# Designing a minibinder for a DSBA-like thioredoxin domain-containing protein

The target is a DSBA-like thioredoxin domain-containing protein from Auxenochlorella protothecoides.

Target sequence: MLRSATEIVWPASSRQEKFAAKVHRVLGNVLMHDAVLRQSLVERYGFAVEEARSIDNLKAFLLWDSYSGHEREAAKELARRKGRLRSAVAGGLGVRNAPLLVFRKSGMSSEEARLESVLEGLAIEDLPSQRGF

Starting binder: SSKFIKRAVKALKEILPEVKSKVGKNKLIRFFMKKVIQLLKKAGHDVKKLKKKHIKISLLLNQGNDDFDEIIKIIQ

Predicted starting complex, target first:
């Protein structure tokens, strides 16, 4: 049976997987060590790259989220900082030509949805909605 | 709030092993922190310490830290 039209399966390749993993690791290091990027993206807006994918060695697709709930603000700051990010990643990779970084907002997983349901139930039991009831 | 956090961490510990990939585990932990902070803030609790822990955890995950037991201890 063919996969559904809404499901995209990326071809598996150890070369592309290694490239994507390296970009992901370098980007994580850049976000930690560059005070401007760390403060403006990570600390202010909870920006994090969840996953990196590549189907070639020229582009990296970077799935990100804002874990402080500031998706719109994080996207704007990310757009402002793309050049700095790309340059720093190229430096960390040790390459002359920076790979193209394509940022995509990540979606909610089924495990996240289930955890959310559990946490909301616990809050009802353990955290009264208003003080004094 | 101590009771809530203890039970929330227990729920995270039960669901986290179901996620097979390191990428997915990182995402679940970050989501956990976001949601716990939101719920505590909505209930009127001070979340300053937990927000600091969230930043620390996020930085560790960005570095590729995969000792999830250590990360969960930071939450507690």
């Amino acid at each position: 049976m063919l996969r559904s039209a809404t499901e995209i399966v990326w071809p598996a390749s150890s070369r592309q997987e290694k490239f994507a993993a390296k970009v992901h690791r370098v980007l994580g290091n850049v976000l930690m060590h560059d005070a401007v990027l760390r403060q403006s993206l990570v600390e202010r807006y909870g920006f994090a790259v969840e996953e990196a994918r590549s189907i070639d060695n020229l582009k990296a697709f970077l799935l990100w989220d804002s874990y402080s709930g500031h998706e719109r603000e994080a996207a704007k700051e990310l757009a402002r900082r793309k050049g700095r990010l790309r340059s720093a990643v190229a430096g960390g990779l040790g390459v002359r030509n920076a790979p193209l970084l394509v940022f995509r907002k990540s979606g909610m997983s089924s495990e996240e949805a289930r955890l959310e349901s559990v946490l909301e139930g616990l809050a009802i039991e353990d955290l009264p909605s208003q003080r004094g009831f | 709030s101590s009771k809530f956090i203890k039970r929330a961490v227990k729920a995270l510990k039960e669901i986290l092993p179901e996620v097979k990939s390191k990428v997915g585990k990182n995402k679940l932990i970050r989501f956990f922190m976001k949601k716990v902070i939101q719920l505590l803030k909505k209930a009127g609790h001070d979340v300053k310490k937990l927000k600091k822990k969230h930043i620390k955890i996020s930085l560790l995950l960005n570095q590729g830290n995969d000792d999830f037991d250590e990360i969960i201890k930071i939450i507690q």

Every structure and effect here comes from comparing computed models, not from measurement.

## The hydrophobic patches and their acidic border

Q: Binder F32 rests on target L115 and L119, and binder L59 on target R38. Is F32L+L59F a good or bad idea for binding?

A: Neither, really. Predicted binding holds steady, so the starting binder remains the parent sequence. L32 keeps both leucine contacts, while F59 moves to target M32.

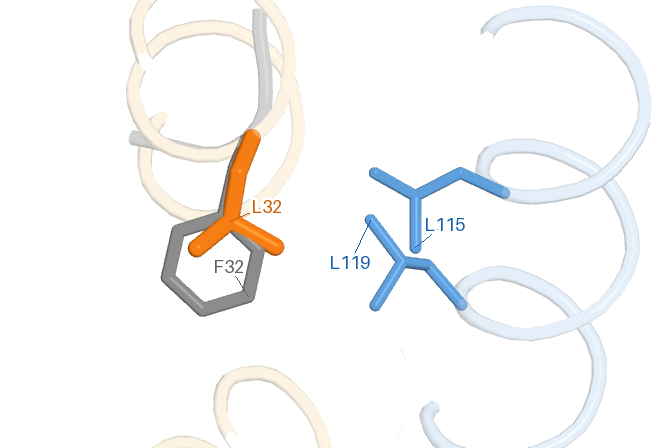
F32L beside target L115 and L119, with the old side chain gray, the new one orange and target residues blue. Here and below, any dashes link polar atoms that lie close in one sampled model; the discussion ignores those that don't recur across predictions.

Q: Binder A8 grazes target L119 and L122. Binder K27 touches target E50, salt-bridges E112 and hydrogen-bonds to the G107 backbone. Suppose A8I+K27Y were present. Would this be a poorer binder?

A: Yes, a far poorer one in the model. I8 settles against both leucines, but Y27 keeps only target E50. Losing lysine's polar bonds is a likely cause, though neither edit is isolated.

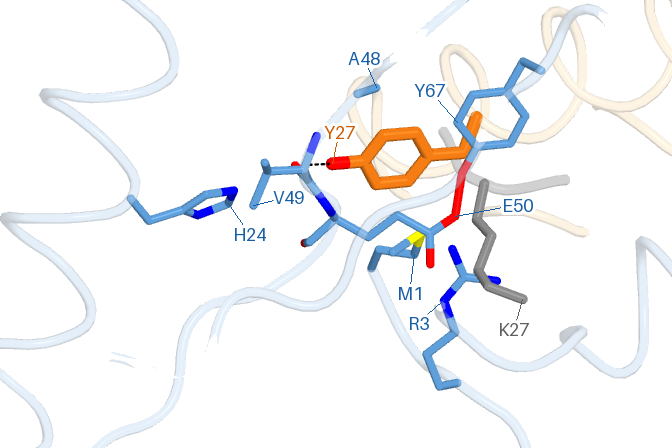
K27Y with nearby target residues, including A48, E50 and Y67.

Q: Binder H45 touches target L127, binder L59 touches target R38, and binder L60 has no stable contact. Does H45Y+L59F+L60A improve binding?

A: Yes, predicted binding improves, and this becomes the parent sequence. Y45 keeps target L127, F59 meets target M32 and V42, and A60 stays unengaged. Phenylalanine plausibly suits that nonpolar patch, but any of the edits could contribute.

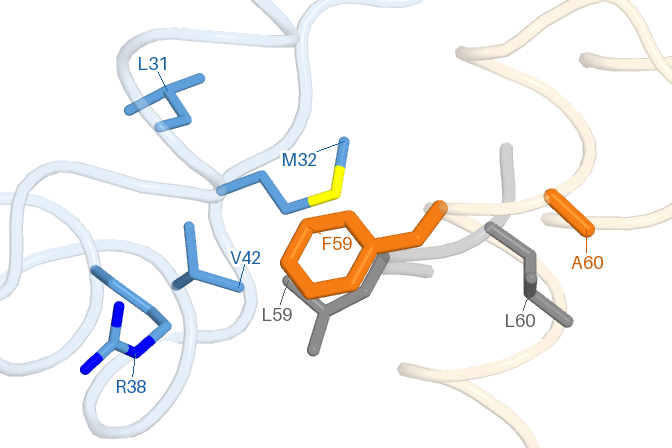
L59F and L60A near target L31, M32, R38 and V42.

Q: Binder L28 lies against target E111, E112 and L115. Binder K35 salt-bridges target E116 and E120, and binder G44 grazes target Q130. Is L28F+K35A+G44A a good idea?

A: A bad one; predicted binding drops sharply. The model cannot place the binder reliably, so new contacts are unknown. Crowding at position 28 and lost charge pairing at 35 are possible causes.

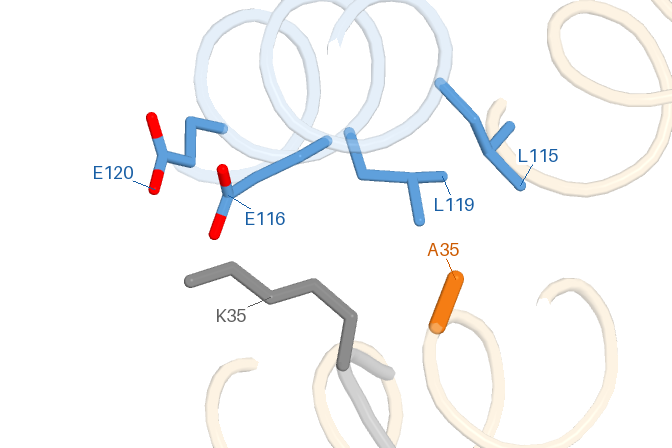
K35A, laid onto the parent's pose, near target L115, E116, L119 and E120.

Q: Binder F32 still rests on target L115 and L119. Suppose F32L alone were present. Would binding suffer?

A: Yes, severely, by prediction. L32 touches the same two leucines, so the contacts do not explain the drop.

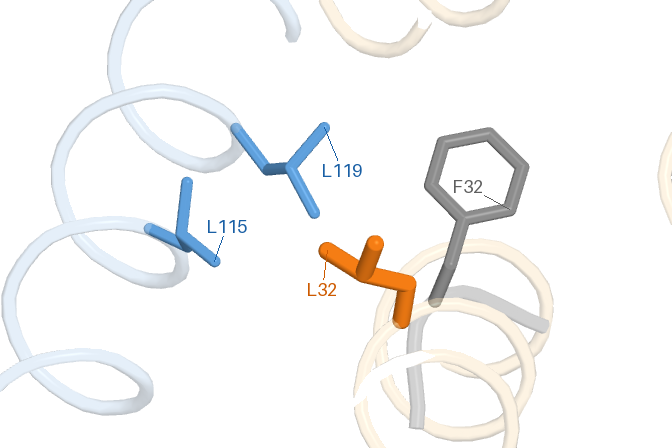
F32L beside target L115 and L119.

Q: Binder A8 grazes target L119 and L122, while binder I15 leans on target E111, R114 and L115. Is binding better with A8S+I15N?

A: No, it is predicted to be worse. S8 remains marginal, and N15 only brushes target R114 and L115. Polar replacements probably cover this helix face less well.

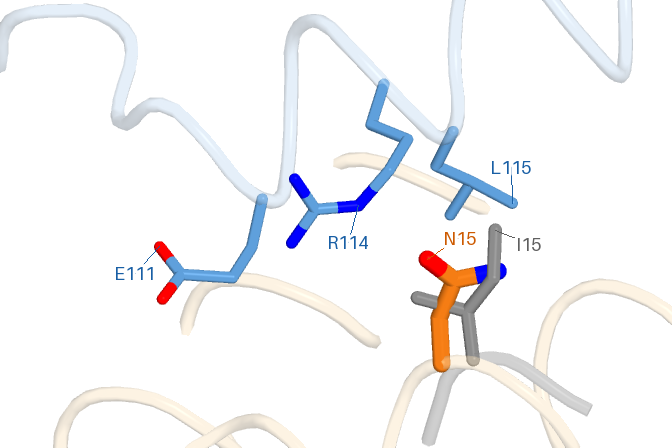
I15N near target E111, R114 and L115.

Q: Binder K27 engages target E50, G107 and E112. Binder K34 salt-bridges target D65 and touches Y67. Is K27P+K34N a good or bad idea?

A: Bad; modelled binding falls steeply and the binder shifts position. P27 keeps only target E50, and N34 only target Y67. Both salt bridges vanish, and proline may also disturb the second helix.

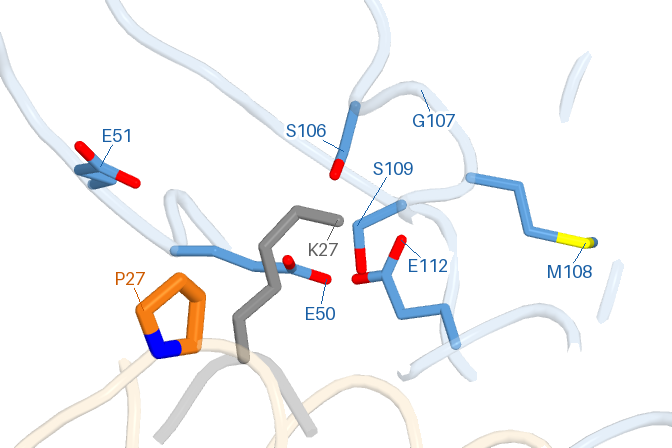
K27P with nearby target residues, including E50, G107 and E112.

Q: Binder V36 grazes target L119, and binder L39 sits against target L119, E120 and A123. Would V36L+L39V make a poorer binder?

A: Yes, a poorer one is predicted. L36 adds no firm contact, and V39 merely skims target A123 and L127. Valine seems too short for position 39, and binder K35 also loses its bridge to target E120.

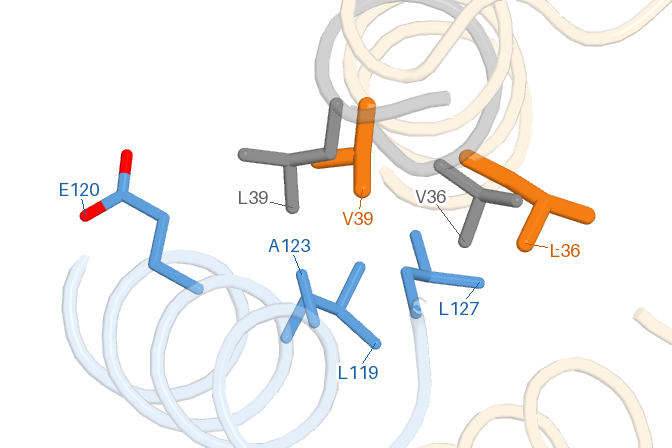
V36L and L39V near target L119, E120, A123 and L127.

Q: Binder L28 contacts target E111, E112 and L115, and binder Y45 contacts target L127. Does the binder do better with L28N+Y45M?

A: No, predicted binding is far worse, and no dependable arrangement emerges. Asparagine may be a poor substitute for leucine's nonpolar surface, although Y45M could share the blame.

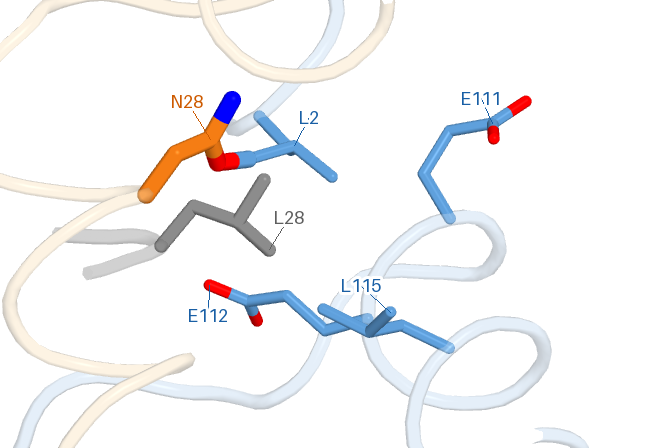
L28N near target L2, E111, E112 and L115.

## Along the binder's second helix

Q: Binder K22 has no lasting target contact, and binder F32 touches target L115 and L119. Is K22P+F32L a good or bad idea?

A: Good; predicted affinity rises, and this becomes the parent sequence. P22 makes no steady contact, L32 keeps both leucines, and binder I55 gains target V42, while binder K3 and F4 lose some contacts. Since F32L alone fares badly on the same parent, K22P makes the difference. Proline may help set the start of the second helix.

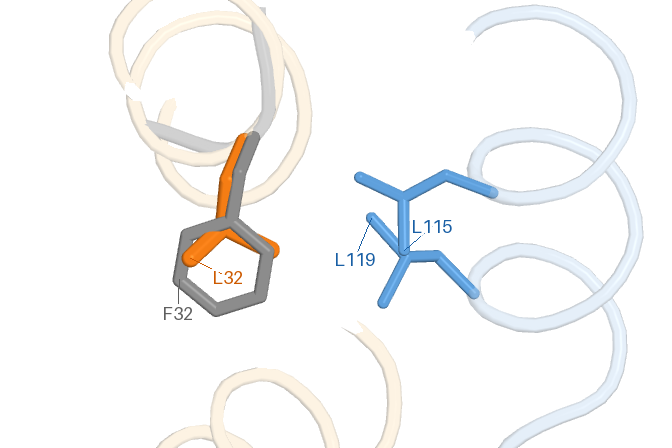
F32L beside target L115 and L119.

Q: Binder K41 also lacks a stable target contact. Suppose K41E were present. Would this be a poorer binder?

A: No, a better one by prediction, and it becomes the parent sequence. E41 stays unengaged, but binder K3, F4 and R7 gain contacts with target D126, L127 and E125, respectively. The effect appears indirect, perhaps through charge balance within the binder.

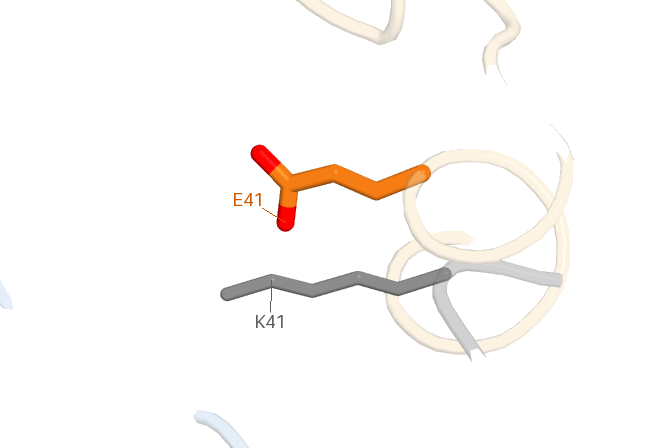
K41E, with no target residue close enough to draw.

## The third helix and the charged contacts

Q: Binder L28 touches target E111, E112 and L115. Binder K34 pairs with target D65 near K105, and binder F59 rests on target M32 and H33. Is binding better with L28H+K34T+F59W?

A: No, far worse in the model. H28 loses target L115, T34 trades the salt bridge for contact with target Y67, and W59 keeps only target M32. Lost nonpolar packing and lost charge pairing may both matter.

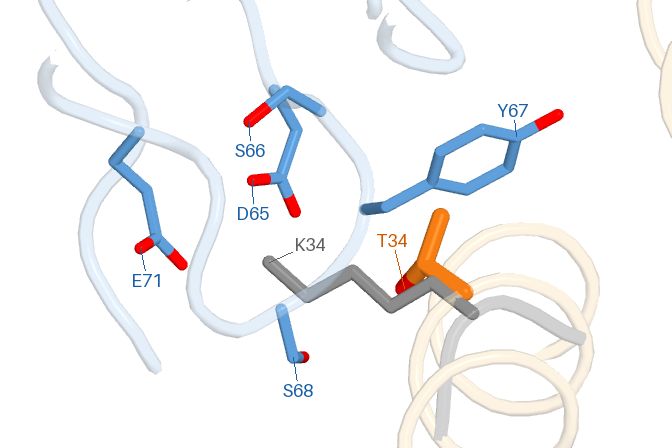
K34T near target D65, S66, Y67, S68 and E71.

Q: Binder K42 grazes target Q130, binder K51 touches target Y67, and binder N62 hydrogen-bonds to the target's R25 backbone. Is K42L+K51V+N62E a good or bad idea?

A: Neither; predicted binding is about the same, and the parent sequence stays. L42 is unengaged, V51 just brushes target Y67, and E62 meets target H24. Binder Q63 picks up a bond to the target's R25 backbone, possibly offsetting the losses.

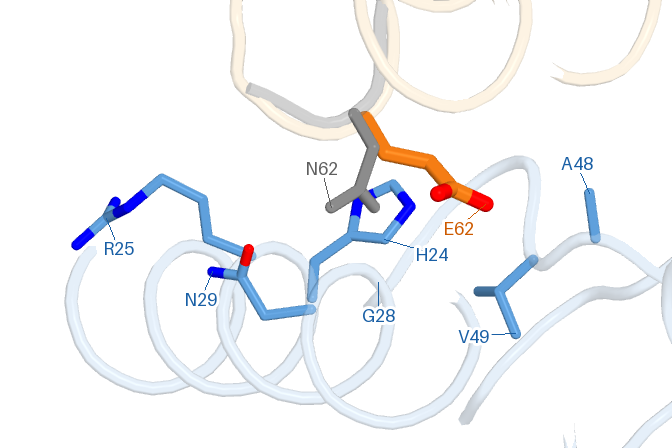
N62E with nearby target residues, including H24, R25 and N29.

Q: Binder K27 engages target E50, G107 and E112, while binder K51 touches target Y67. Would K27Y+K51L weaken binding?

A: Yes, greatly, the model predicts. Y27 instead touches target R3 and hydrogen-bonds to target E51, while binder L51 makes only glancing contacts. Both variants containing K27Y fare badly, suggesting that tyrosine cannot replace lysine's bonds.

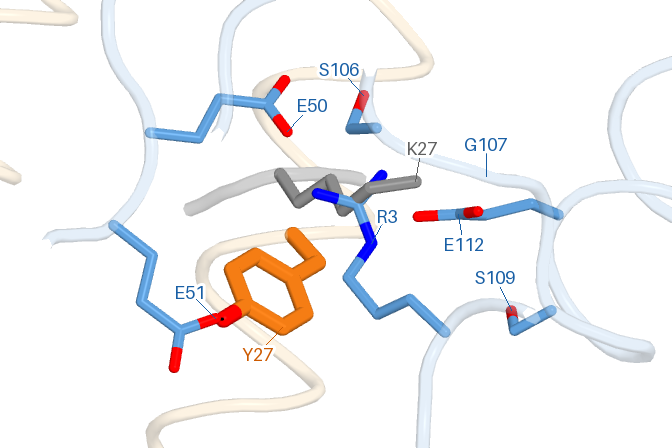
K27Y with nearby target residues, including R3, E51, G107 and E112.

Q: Binder R7 touches target L122 and salt-bridges E125 and D126. Binder K27 engages target E50, G107 and E112, and binder Q38 hydrogen-bonds to target S68. Does R7K+K27R+Q38E improve binding?

A: No, computed binding is far worse. R27 preserves lysine's bonds and adds a bridge to target E50, but K7 loses target E125 and E38 loses target S68. Those losses may outweigh the gain; arginine's own effect at 27 is unresolved.

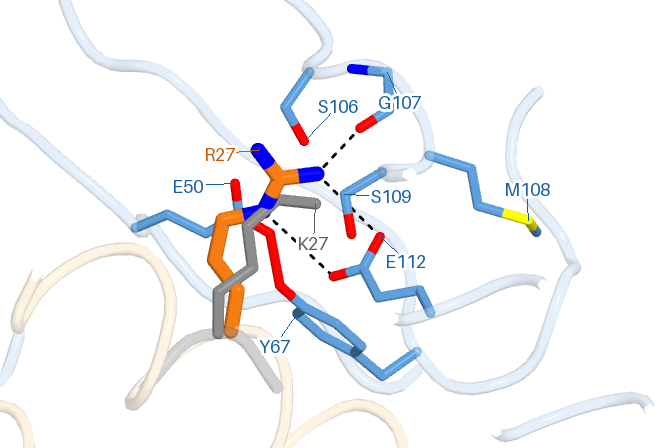
K27R with nearby target residues, including E50, G107 and E112.

Q: Binder R7 engages target L122, E125 and D126, while binder S58 grazes target A48. Is R7H+S58H a good or bad idea?

A: Bad; predicted affinity drops sharply. H7 keeps target L122 and hydrogen-bonds to D126, but forms neither salt bridge. H58 gains packing against target A48 and Y67. Shorter and mostly neutral, histidine probably cannot stand in for arginine at 7, though S58H may also contribute.

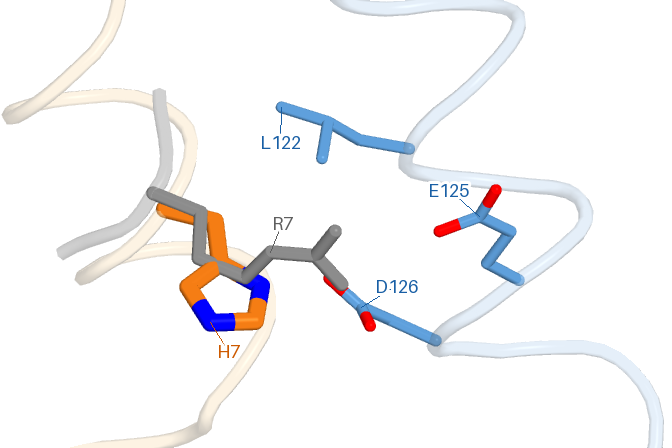
R7H near target L122, E125 and D126.

## The whole interface

The best design carries K22P+F32L+K41E+H45Y+L59F+L60A. It is predicted to bind far better than the start, with a confidently modelled interface.

Final binder: SSKFIKRAVKALKEILPEVKSPVGKNKLIRFLMKKVIQLLEKAGYDVKKLKKKHIKISFALNQGNDDFDEIIKIIQ

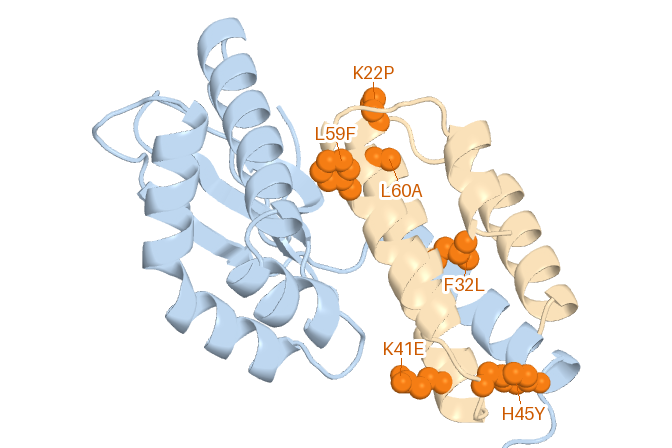
The final complex, with the target pale blue, the binder pale orange and side chains that differ from the start as orange spheres.

The predictions favor nonpolar coverage of target L115, L119, L122, A123 and L127, supplied by binder F4, I15, L28, L32 and L39. Binder F59 covers a second patch at target M32.

Around that core, they favor long, positive side chains facing the target's acids: binder R7 at E125 and D126, K27 at E112 and the G107 backbone, K34 at D65, and K35 at E116 and E120. Away from direct contact, they favor binder P22 and E41, and L32 belongs to an improved design only alongside P22.

Although most evidence comes from combined edits, the predictions argue against removing those salt bridges, making binder positions 15 or 28 polar, enlarging L28 or shortening L39.